# An antibody Fv against the Thoeris protein ThsB

## The starting interface

The target was a ThsB TIR-like domain-containing protein from Actinomycetes, possibly a single domain of it. All structures and outcomes here were computed by a prediction model, and real binding may differ.

Target sequence: MAKKVFLSFHYDGDVMRCQRIRNIGAIEEDREEVSAQKWETIKADGDQAIKNWIAKEMAGKDAVVVLVGGETASRKWVKHEIEKAWKDKVPLVGIRIHGMLDLNGNKGSYGEDPFSKVFDTDGKPLSTYIMLHNPSGPDSKAVYASIRDNFESWVGDAVKRSW

Starting Fv: VH: QVQLQQSGTELMRPGASVKISCKAFGYTFTGYFINWMKQRPGQGLDWIGYIYPRIGGTTNNRKFKGKATLTVDRSSSTAYMELSSLTSEDSAVYYCARANPLSQSLDYWGQGTLVTVSA VL: DIVLTQSPTYLAVSLGQRATISCRASESDPGVPIKDLHWYQQKPGQPPKLLIYRISKLQSGIPARFSGSGSRTDFTLTINPVETDDVATYYCQQFFDGQVTFGSGTKLEIK

Predicted complex (target, then binder):
């Protein structure tokens, strides 16, 4: 059954990888597409406006799926999205996407685990609890196929995880 | 306000090349793709290709490989399309349009540039 | 490459009635349905104007009498009720795997 997910990713680095993944049939819903004018207004109102938008878009989602490329772990808003999901007990799962080609035909870099950058109240990194899948495949097509074929199972397992 | 302003009408001879500009206003130029379309009189829309200004990456429709070259000048927020080896089949209105990077919905279009190729 | 076939090519509808325009995609991967399908209106001498994006989402500033529906390979634009301002040519457009395709177009006229 398709799942309503919030896709967390590094926009500038991974937008084409995200575009391909968001069209997988196991995904029922994704981030709302806002007009350019509305988005510029949100950004101009500062960090709190961005946080409010994230909270609105994450509300009612079955899971947060972090798409991990080379620079994902260093992105301020990716970290915030992970922290928000954890606080609100929204299931979290990661999928490495660096094996897929970008618009210029290049694979991405193997990035740091973004869940290792966020900690629970006991000081344990969230990487202790949250699966970060590394899809198998020798090329971009194989990596994408692995994600497509496993997406429903990986999200389903994350939803079942006890808190 | 978001606007795309294209260069004016071009009257060209066969074998020449032409470069059409598309200047963007009112938004962050590097945040959106620029697509180019061809429309001959009384006919439908042909997608030529797109460019993502942030990284300079392009994708072209195979029909236009070797015909159209897409570039950007980030400092002037301007996209360009160069058409080479013009023939009468290249006579058309050419549009640029801004696209959402995830969906490629084309929410703002330039006014169009008429290119006429005649002997 | 995906080919988008629109039907009918020409459509004549009485004022106040419903117009239905179909867009069919030539291919659909069972695990990757077409979701990025958009609709445009074009009046003579003007650039196209976005009406509907991602199958069913209404673009800002577009009247609610325009709606989109469909799944996988079969998509529909509905105009209800049709008004005189709707005389135009309508195009569907898809984006899949890095490629953009436009439909063949449907010209709407008032009876």
């Amino acid at each position: 059954m398709a799942k309503k997910v919030f896709l967390s990713f590094h926009y500038d680095g991974d937008v084409m990888r995200c575009q391909r993944i968001r069209n997988i049939g196991a995904i029922e819903e994704d981030r709302e597409e806002v007009s350019a004018q509305k988005w510029e207004t949100i950004k101009a109102d500062g960090d709190q406006a961005i946080k409010n938008w994230i909270a609105k878009e994450m509300a009612g989602k079955d899971a947060v799926v972090v798409l991990v490329g080379g620079e994902t772990a260093s992105r301020k808003w990716v970290k915030h999205e992970i922290e928000k999901a954890w606080k609100d007990k929204v299931p979290l799962v990661g999928i490495r996407i660096h094996g897929m080609l970008d618009l210029n035909g290049n694979k991405g870099s193997y990035g740091e685990d973004p869940f290792s950058k966020v900690f629970d109240t006991d000081g344990k990194p969230l990487s202790t609890y949250i699966m970060l899948h590394n899809p198998s495949g020798p090329d971009s097509k194989a990596v994408y196929a692995s994600i497509r074929d496993n997406f429903e199972s990986w999200v389903g397992d994350a939803v079942k995880r006890s808190w | 306000q978001v606007q795309l302003q294209q260069s004016g009408t071009e009257l060209m001879r066969p074998g020449a090349s032409v470069k059409i500009s598309c200047k963007a206003f009112g938004y962050t130029f590097t945040g959106y793709f620029i697509n180019w379309m061809k429309q001959r009189p009384g006919q439908g829309l042909d997608w030529i290709g797109y460019i993502y200004p942030r990284i300079g990456g392009t994708t072209n429709n195979r029909k236009f490989k070797g015909k159209a070259t897409l570039t950007v000048d980030r400092s002037s927020s301007t996209a360009y399309m160069e058409l080479s080896s013009l023939t009468s089949e290249d006579s058309a209105v050419y549009y640029c349009a801004r696209a959402n990077p995830l969906s490629q919905s084309l929410d703002y279009w330039g006014q169009g540039t008429l290119v006429t190729v005649s002997a | 490459d995906i080919v988008l076939t629109q039907s009918p090519t020409y459509l004549a509808v009485s004022l106040g009635q419903r117009a239905t325009i179909s867009c069919r995609a030539s291919e659909s991967d069972p695990g990757v349905p077409i979701k990025d399908l958009h609709w445009y209106q074009q009046k003579p001498g003007q650039p196209p104007k976005l009406l509907i994006y991602r199958i069913s989402k209404l673009q800002s500033g577009i009247p609610a009498r325009f709606s989109g529906s469909g799944s996988r390979t079969d998509f529909t634009l509905t105009i209800n009720p049709v008004e005189t301002d709707d005389v135009a040519t309508y195009y569907c457009q898809q984006f899949f795997d890095g490629q953009v395709t436009f439909g063949s177009g449907t010209k709407l006229e008032i009876k």

Numbering is sequential along each chain. Binder residues are marked VH or VL, and unmarked residues belong to the target.

In the starting design, CDR-H3 set VH Leu102 among Phe9, Val15, Cys18, Gln19 and Arg22, while VH Asn100 and VH Ser103 met the target loop at Glu33. CDR-H1 lay by the helical residues Ala36 and Glu40, and CDR-H2 reached Asp12 and Leu103. VL aspartates formed salt bridges with Arg20, Arg22 and Arg148.

## CDR-H1 and the Ala36 helix

The VH Gly26Thr mutant ranked about level with the start and was not kept. Glycine had only grazed Gln37, and threonine only grazed Glu40, while VH Thr28 lost its hydrogen bond to Glu40. The position seemed too peripheral for a small side chain to matter.

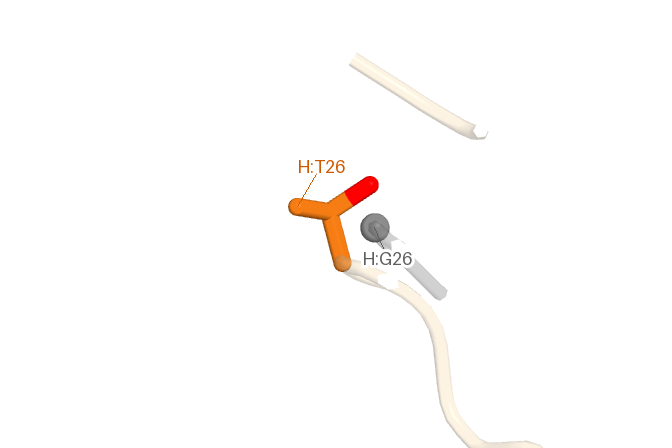
VH Gly26Thr, with no target residue near enough to draw; close-ups show old side chains in gray, new ones in orange and target residues in blue. These views use one predicted model apiece and draw its polar contacts as dashes; a bond that most other predictions lack is treated as absent in the text.

With VH Tyr32Asp, predicted binding was stronger, and this mutant became the current lead. The tyrosine had rested on Ala36, whereas aspartate made no consistent contact. Elsewhere, VL Arg54 gained a hydrogen bond to Asn23, but contacts with Met16 and the Arg22 backbone disappeared. These changes did not clearly explain the gain.

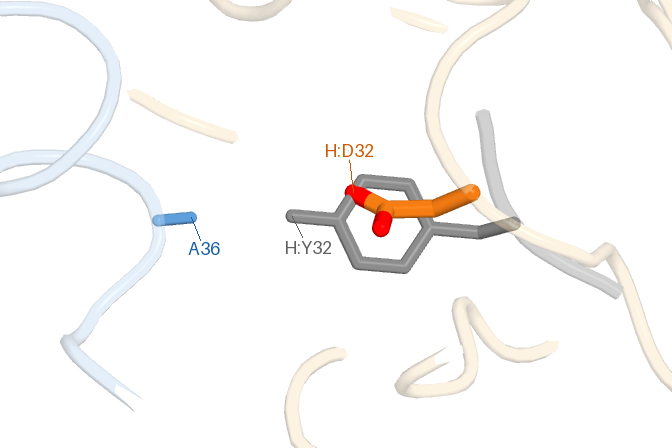
VH Tyr32Asp beside target Ala36.

## CDR-H3, from Phe9 to Gln37

VH Leu102Gln was a far poorer predicted binder and was dropped. Leucine had nestled against Phe9, Cys18 and Arg22; with glutamine, the model could not place the binder with confidence. Burying a polar amide at this partly hydrophobic site was probably costly, though no reliable structure showed it.

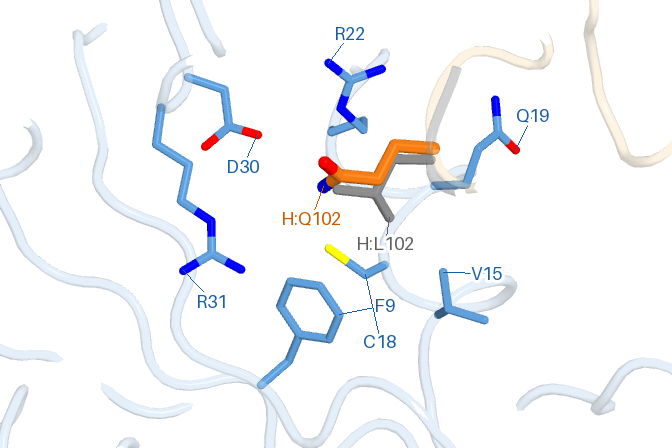
VH Leu102Gln with target Phe9, Val15, Cys18, Gln19 and Arg22.

The modelled interface improved with VH Asn100Met, which was carried forward. Asparagine had packed only on Glu33, but methionine lay along Glu33, Val34 and Ser35. The backbones of VH Leu102 and VH Ser103 also gained hydrogen bonds to Glu33. The longer, flexible side chain appeared to seat CDR-H3 more closely on this loop.

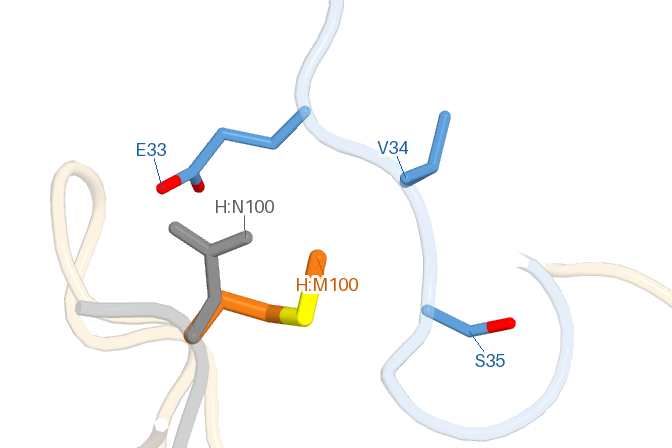
VH Asn100Met along target Glu33, Val34 and Ser35.

VH Tyr108His left the ranking essentially unchanged, so the current lead stood. Histidine did not replace the tyrosine's hydrogen bond to Gln37, and the bond from VH Thr28 to Glu40 also went. Both probably contributed little, as is common where water competes for polar groups.

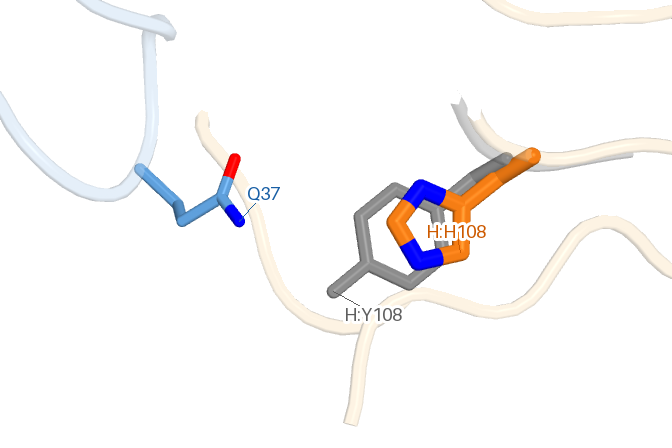
VH Tyr108His near target Gln37.

## The Leu103 patch and the VL contacts

Pairing VH Gly57Tyr in CDR-H2 with VL Lys35Leu in CDR-L1 made predicted binding much weaker, and neither was kept. The tyrosine packed on Met16, Leu103 and Asn104, where glycine had made little contact, but VH Tyr52 and VH Ile55 lost their hold on Leu103. The lysine had hydrogen-bonded to the backbone of Ile24 and Ile27, which a leucine side chain cannot do. Either the lost bonds or crowding at Leu103 could have been responsible.

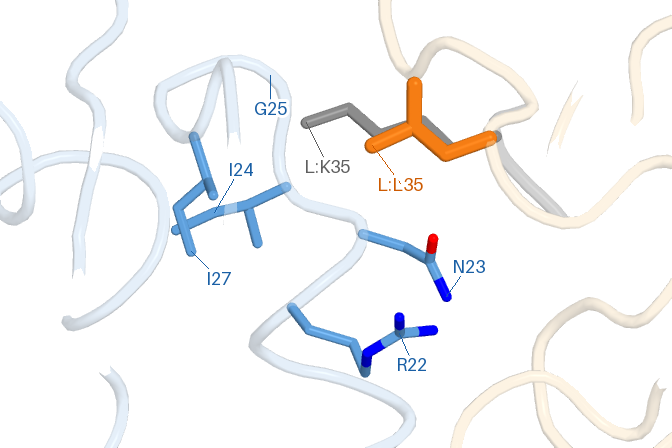
VL Lys35Leu beside target Arg22, Asn23, Ile24, Gly25 and Ile27.

VL Gly31Arg ranked much the same as the current lead and was not adopted. In place of glycine's slight contacts, arginine made a backbone hydrogen bond with Gly25, packed on Arg148 and formed a salt bridge with Asp149. Repulsion from the equally positive Arg148 may have offset these gains.

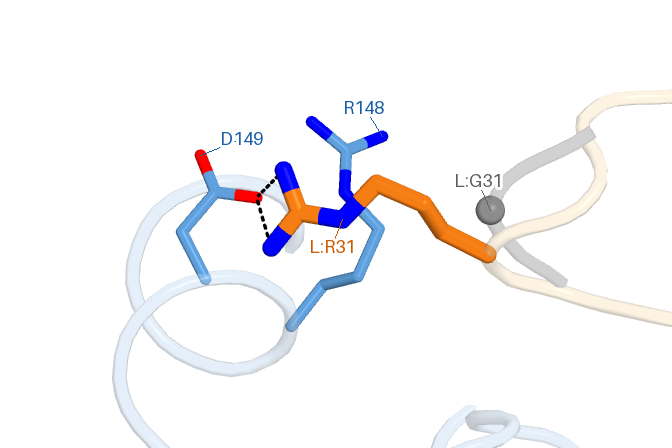
VL Gly31Arg with target Arg148 and Asp149.

## The Arg22 helix and the acidic loop

The mutant carrying VH Leu102Trp and VL Arg54Tyr ranked far worse and was discarded. Tryptophan kept leucine's partners and added Tyr11 and Gln19. In CDR-L2, tyrosine hydrogen-bonded to Arg22 and Glu33 but gave up the arginine's salt bridge with Asp30 and its bond to Asn23. VL Tyr53 and VL Lys57 also let go of Glu32. An oversized ring or the lost charge pairing might have outweighed the added packing; the two were not separated.

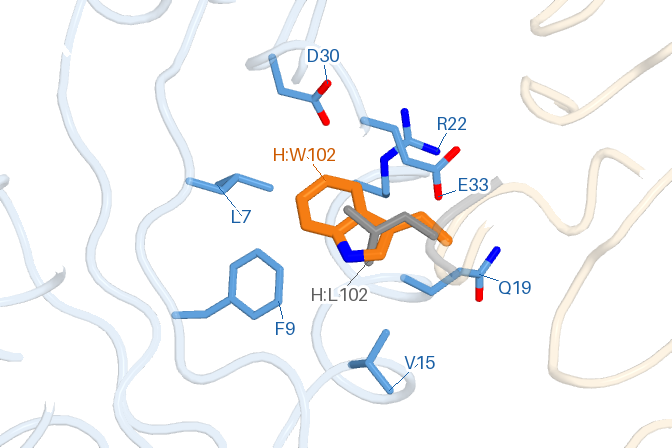
VH Leu102Trp among target Phe9, Val15, Gln19, Arg22, Asp30 and Glu33.

VH Tyr108Asp made no appreciable difference to predicted binding and was left out. Like histidine, aspartate found no stable partner, again suggesting that the hydrogen bond to Gln37 was dispensable.

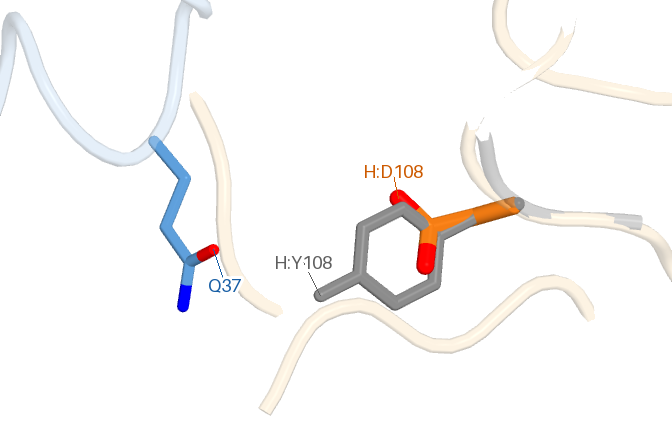
VH Tyr108Asp near target Gln37.

Combining VH Arg54Lys with VH Pro101Tyr gave a poorer predicted binder, which was set aside. Lysine preserved the salt bridge with Asp12. Proline had packed on Tyr11 and made a backbone hydrogen bond to Gln19, but tyrosine turned to Arg31 and Glu33. Meanwhile, VH Met100 left Val34 and Ser35, and VH Leu102 left Cys18. A reshaped CDR-H3 was a plausible cause, although neither mutation was tested alone.

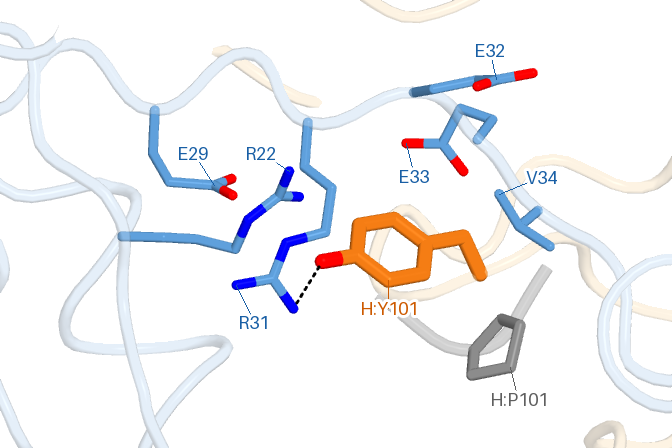
VH Pro101Tyr with target Arg22 and Glu29, Arg31, Glu32, Glu33 and Val34, the old binder laid onto the new pose.

Under VH Gly57Ile and VL Arg54Trp, the modelled interface deteriorated, and the current lead remained. Isoleucine added packing on Leu103 and Asn104. Tryptophan, however, only brushed Arg22 and Asp30, losing the arginine's polar bonds, and the salt bridge from VL Lys57 to Glu32 vanished again. This was consistent with the acidic loop preferring a positive partner, though the isoleucine could also have been at fault.

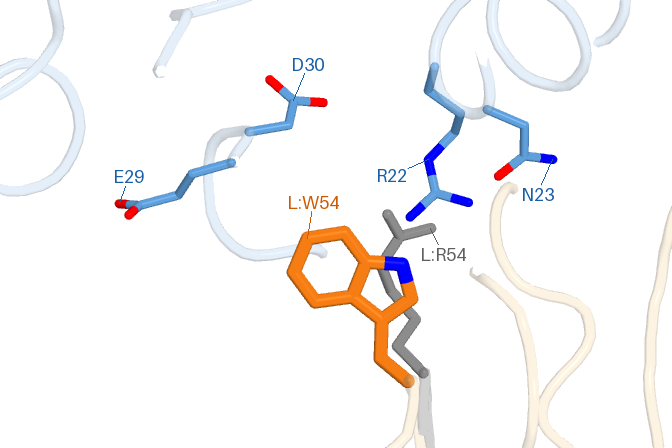
VL Arg54Trp near target Arg22, Asn23, Glu29 and Asp30.

## The Glu33–Ser35 stretch

Predicted binding was weaker for VH Met100Ala, which was not retained. Alanine scarcely reached Glu33 and missed Val34 and Ser35, and VL Arg54 lost its salt bridge with Asp30. A methyl group seemed too short to cover this surface.

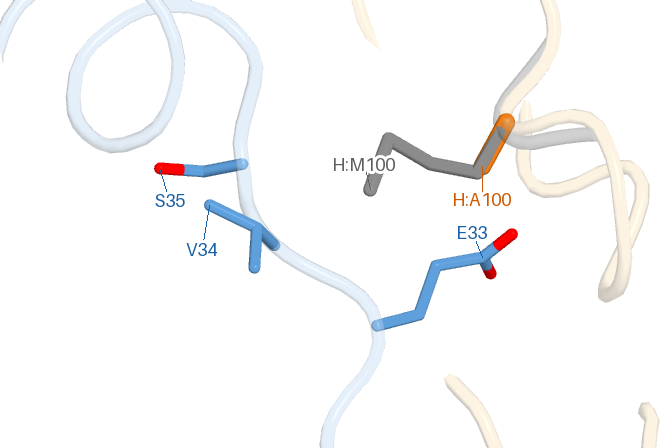
VH Met100Ala beside target Glu33, Val34 and Ser35.

VH Met100Ser was inferior by the score, so methionine stayed. Serine hydrogen-bonded to Glu33 but gave up the packing along the loop. Together with asparagine and alanine, this suggested that nonpolar reach mattered more here than a polar bond.

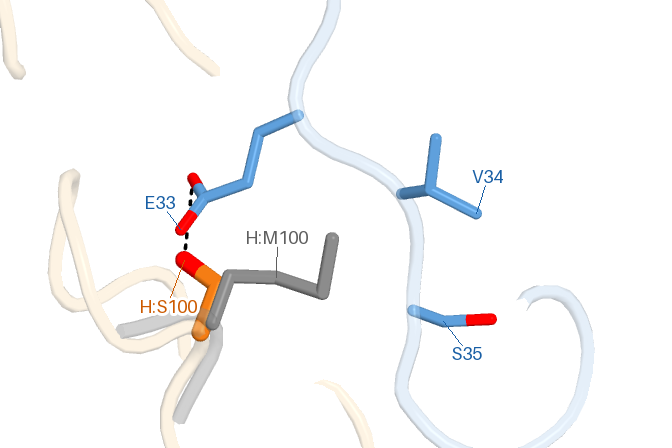
VH Met100Ser beside target Glu33, Val34 and Ser35.

## CDR-L1 and the Arg148 helix

VL Gly31Arg together with VL Val32Glu ranked better and became the current lead. The arginine repeated its earlier contacts with Gly25, Arg148 and Asp149. Where valine had simply packed on Asn23, Tyr144 and Arg148, glutamate formed salt bridges with Arg20 and Arg148 and a hydrogen bond to Tyr144. Since the arginine alone had changed little, the gain appeared to need the glutamate, perhaps both to pair with the basic patch and to ease repulsion between the arginines.

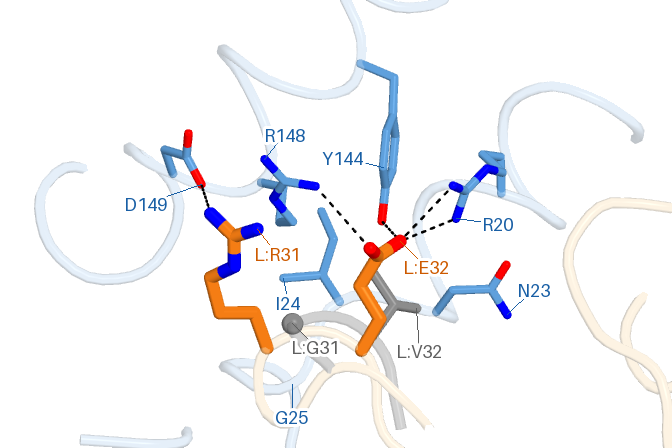
VL Gly31Arg and VL Val32Glu with target Arg20, Gly25, Tyr144, Arg148 and Asp149.

VL Arg31Pro weakened predicted binding and was not kept. Proline retained none of the arginine's contacts, and VL Glu32 stopped packing on Arg148. Proline lacks both a charge and a backbone NH and restricts loop shape, any of which may have mattered.

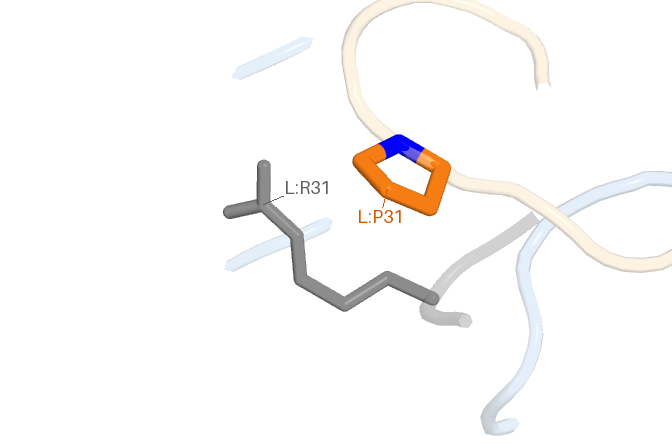
VL Arg31Pro, with the old binder laid onto the new pose and no target residue near enough to draw.

## What the target wants from a binder

The best design carried VH Tyr32Asp, VH Asn100Met, VL Gly31Arg and VL Val32Glu. It ranked far better than the start, with a confidently predicted interface in which VH Asp32 now hydrogen-bonded to the Ala36 backbone.

Final Fv: VH: QVQLQQSGTELMRPGASVKISCKAFGYTFTGDFINWMKQRPGQGLDWIGYIYPRIGGTTNNRKFKGKATLTVDRSSSTAYMELSSLTSEDSAVYYCARAMPLSQSLDYWGQGTLVTVSA VL: DIVLTQSPTYLAVSLGQRATISCRASESDPREPIKDLHWYQQKPGQPPKLLIYRISKLQSGIPARFSGSGSRTDFTLTINPVETDDVATYYCQQFFDGQVTFGSGTKLEIK

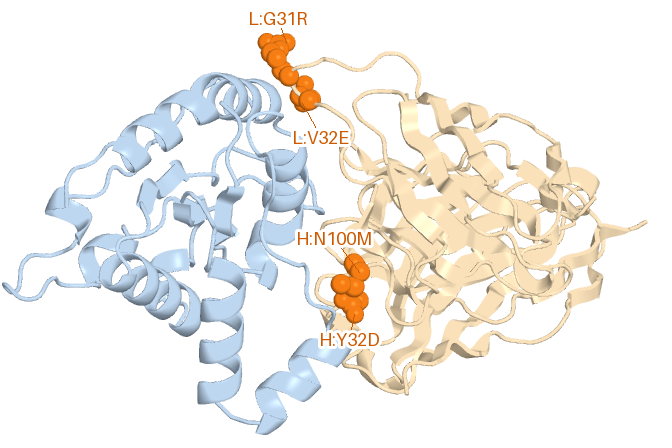
The final complex, with the target in pale blue, the binder in pale orange and side chains that differ from the start as orange spheres.

The predictions favored a nonpolar center: leucine at VH 102 against Phe9, Cys18 and Arg22, and a long methionine at VH 100 along Glu33 to Ser35. Around it they favored complementary charges, with VL Glu32 facing Arg20 and Arg148 and VL Arg31 facing Asp149. Aspartate was preferred to tyrosine at VH 32, for unclear reasons, while VH 26 and VH 108 tolerated the mutations tried.

They disfavored glutamine at VH 102, short side chains at VH 100 and proline at VL 31. On the less direct evidence of paired mutations, they also favored keeping VH Pro101, VL Lys35 for the backbone of Ile24 and Ile27, and VL Arg54 for Asp30, and avoiding extra bulk at VH 57 and VH 102. More contacts did not by themselves bring stronger predicted binding.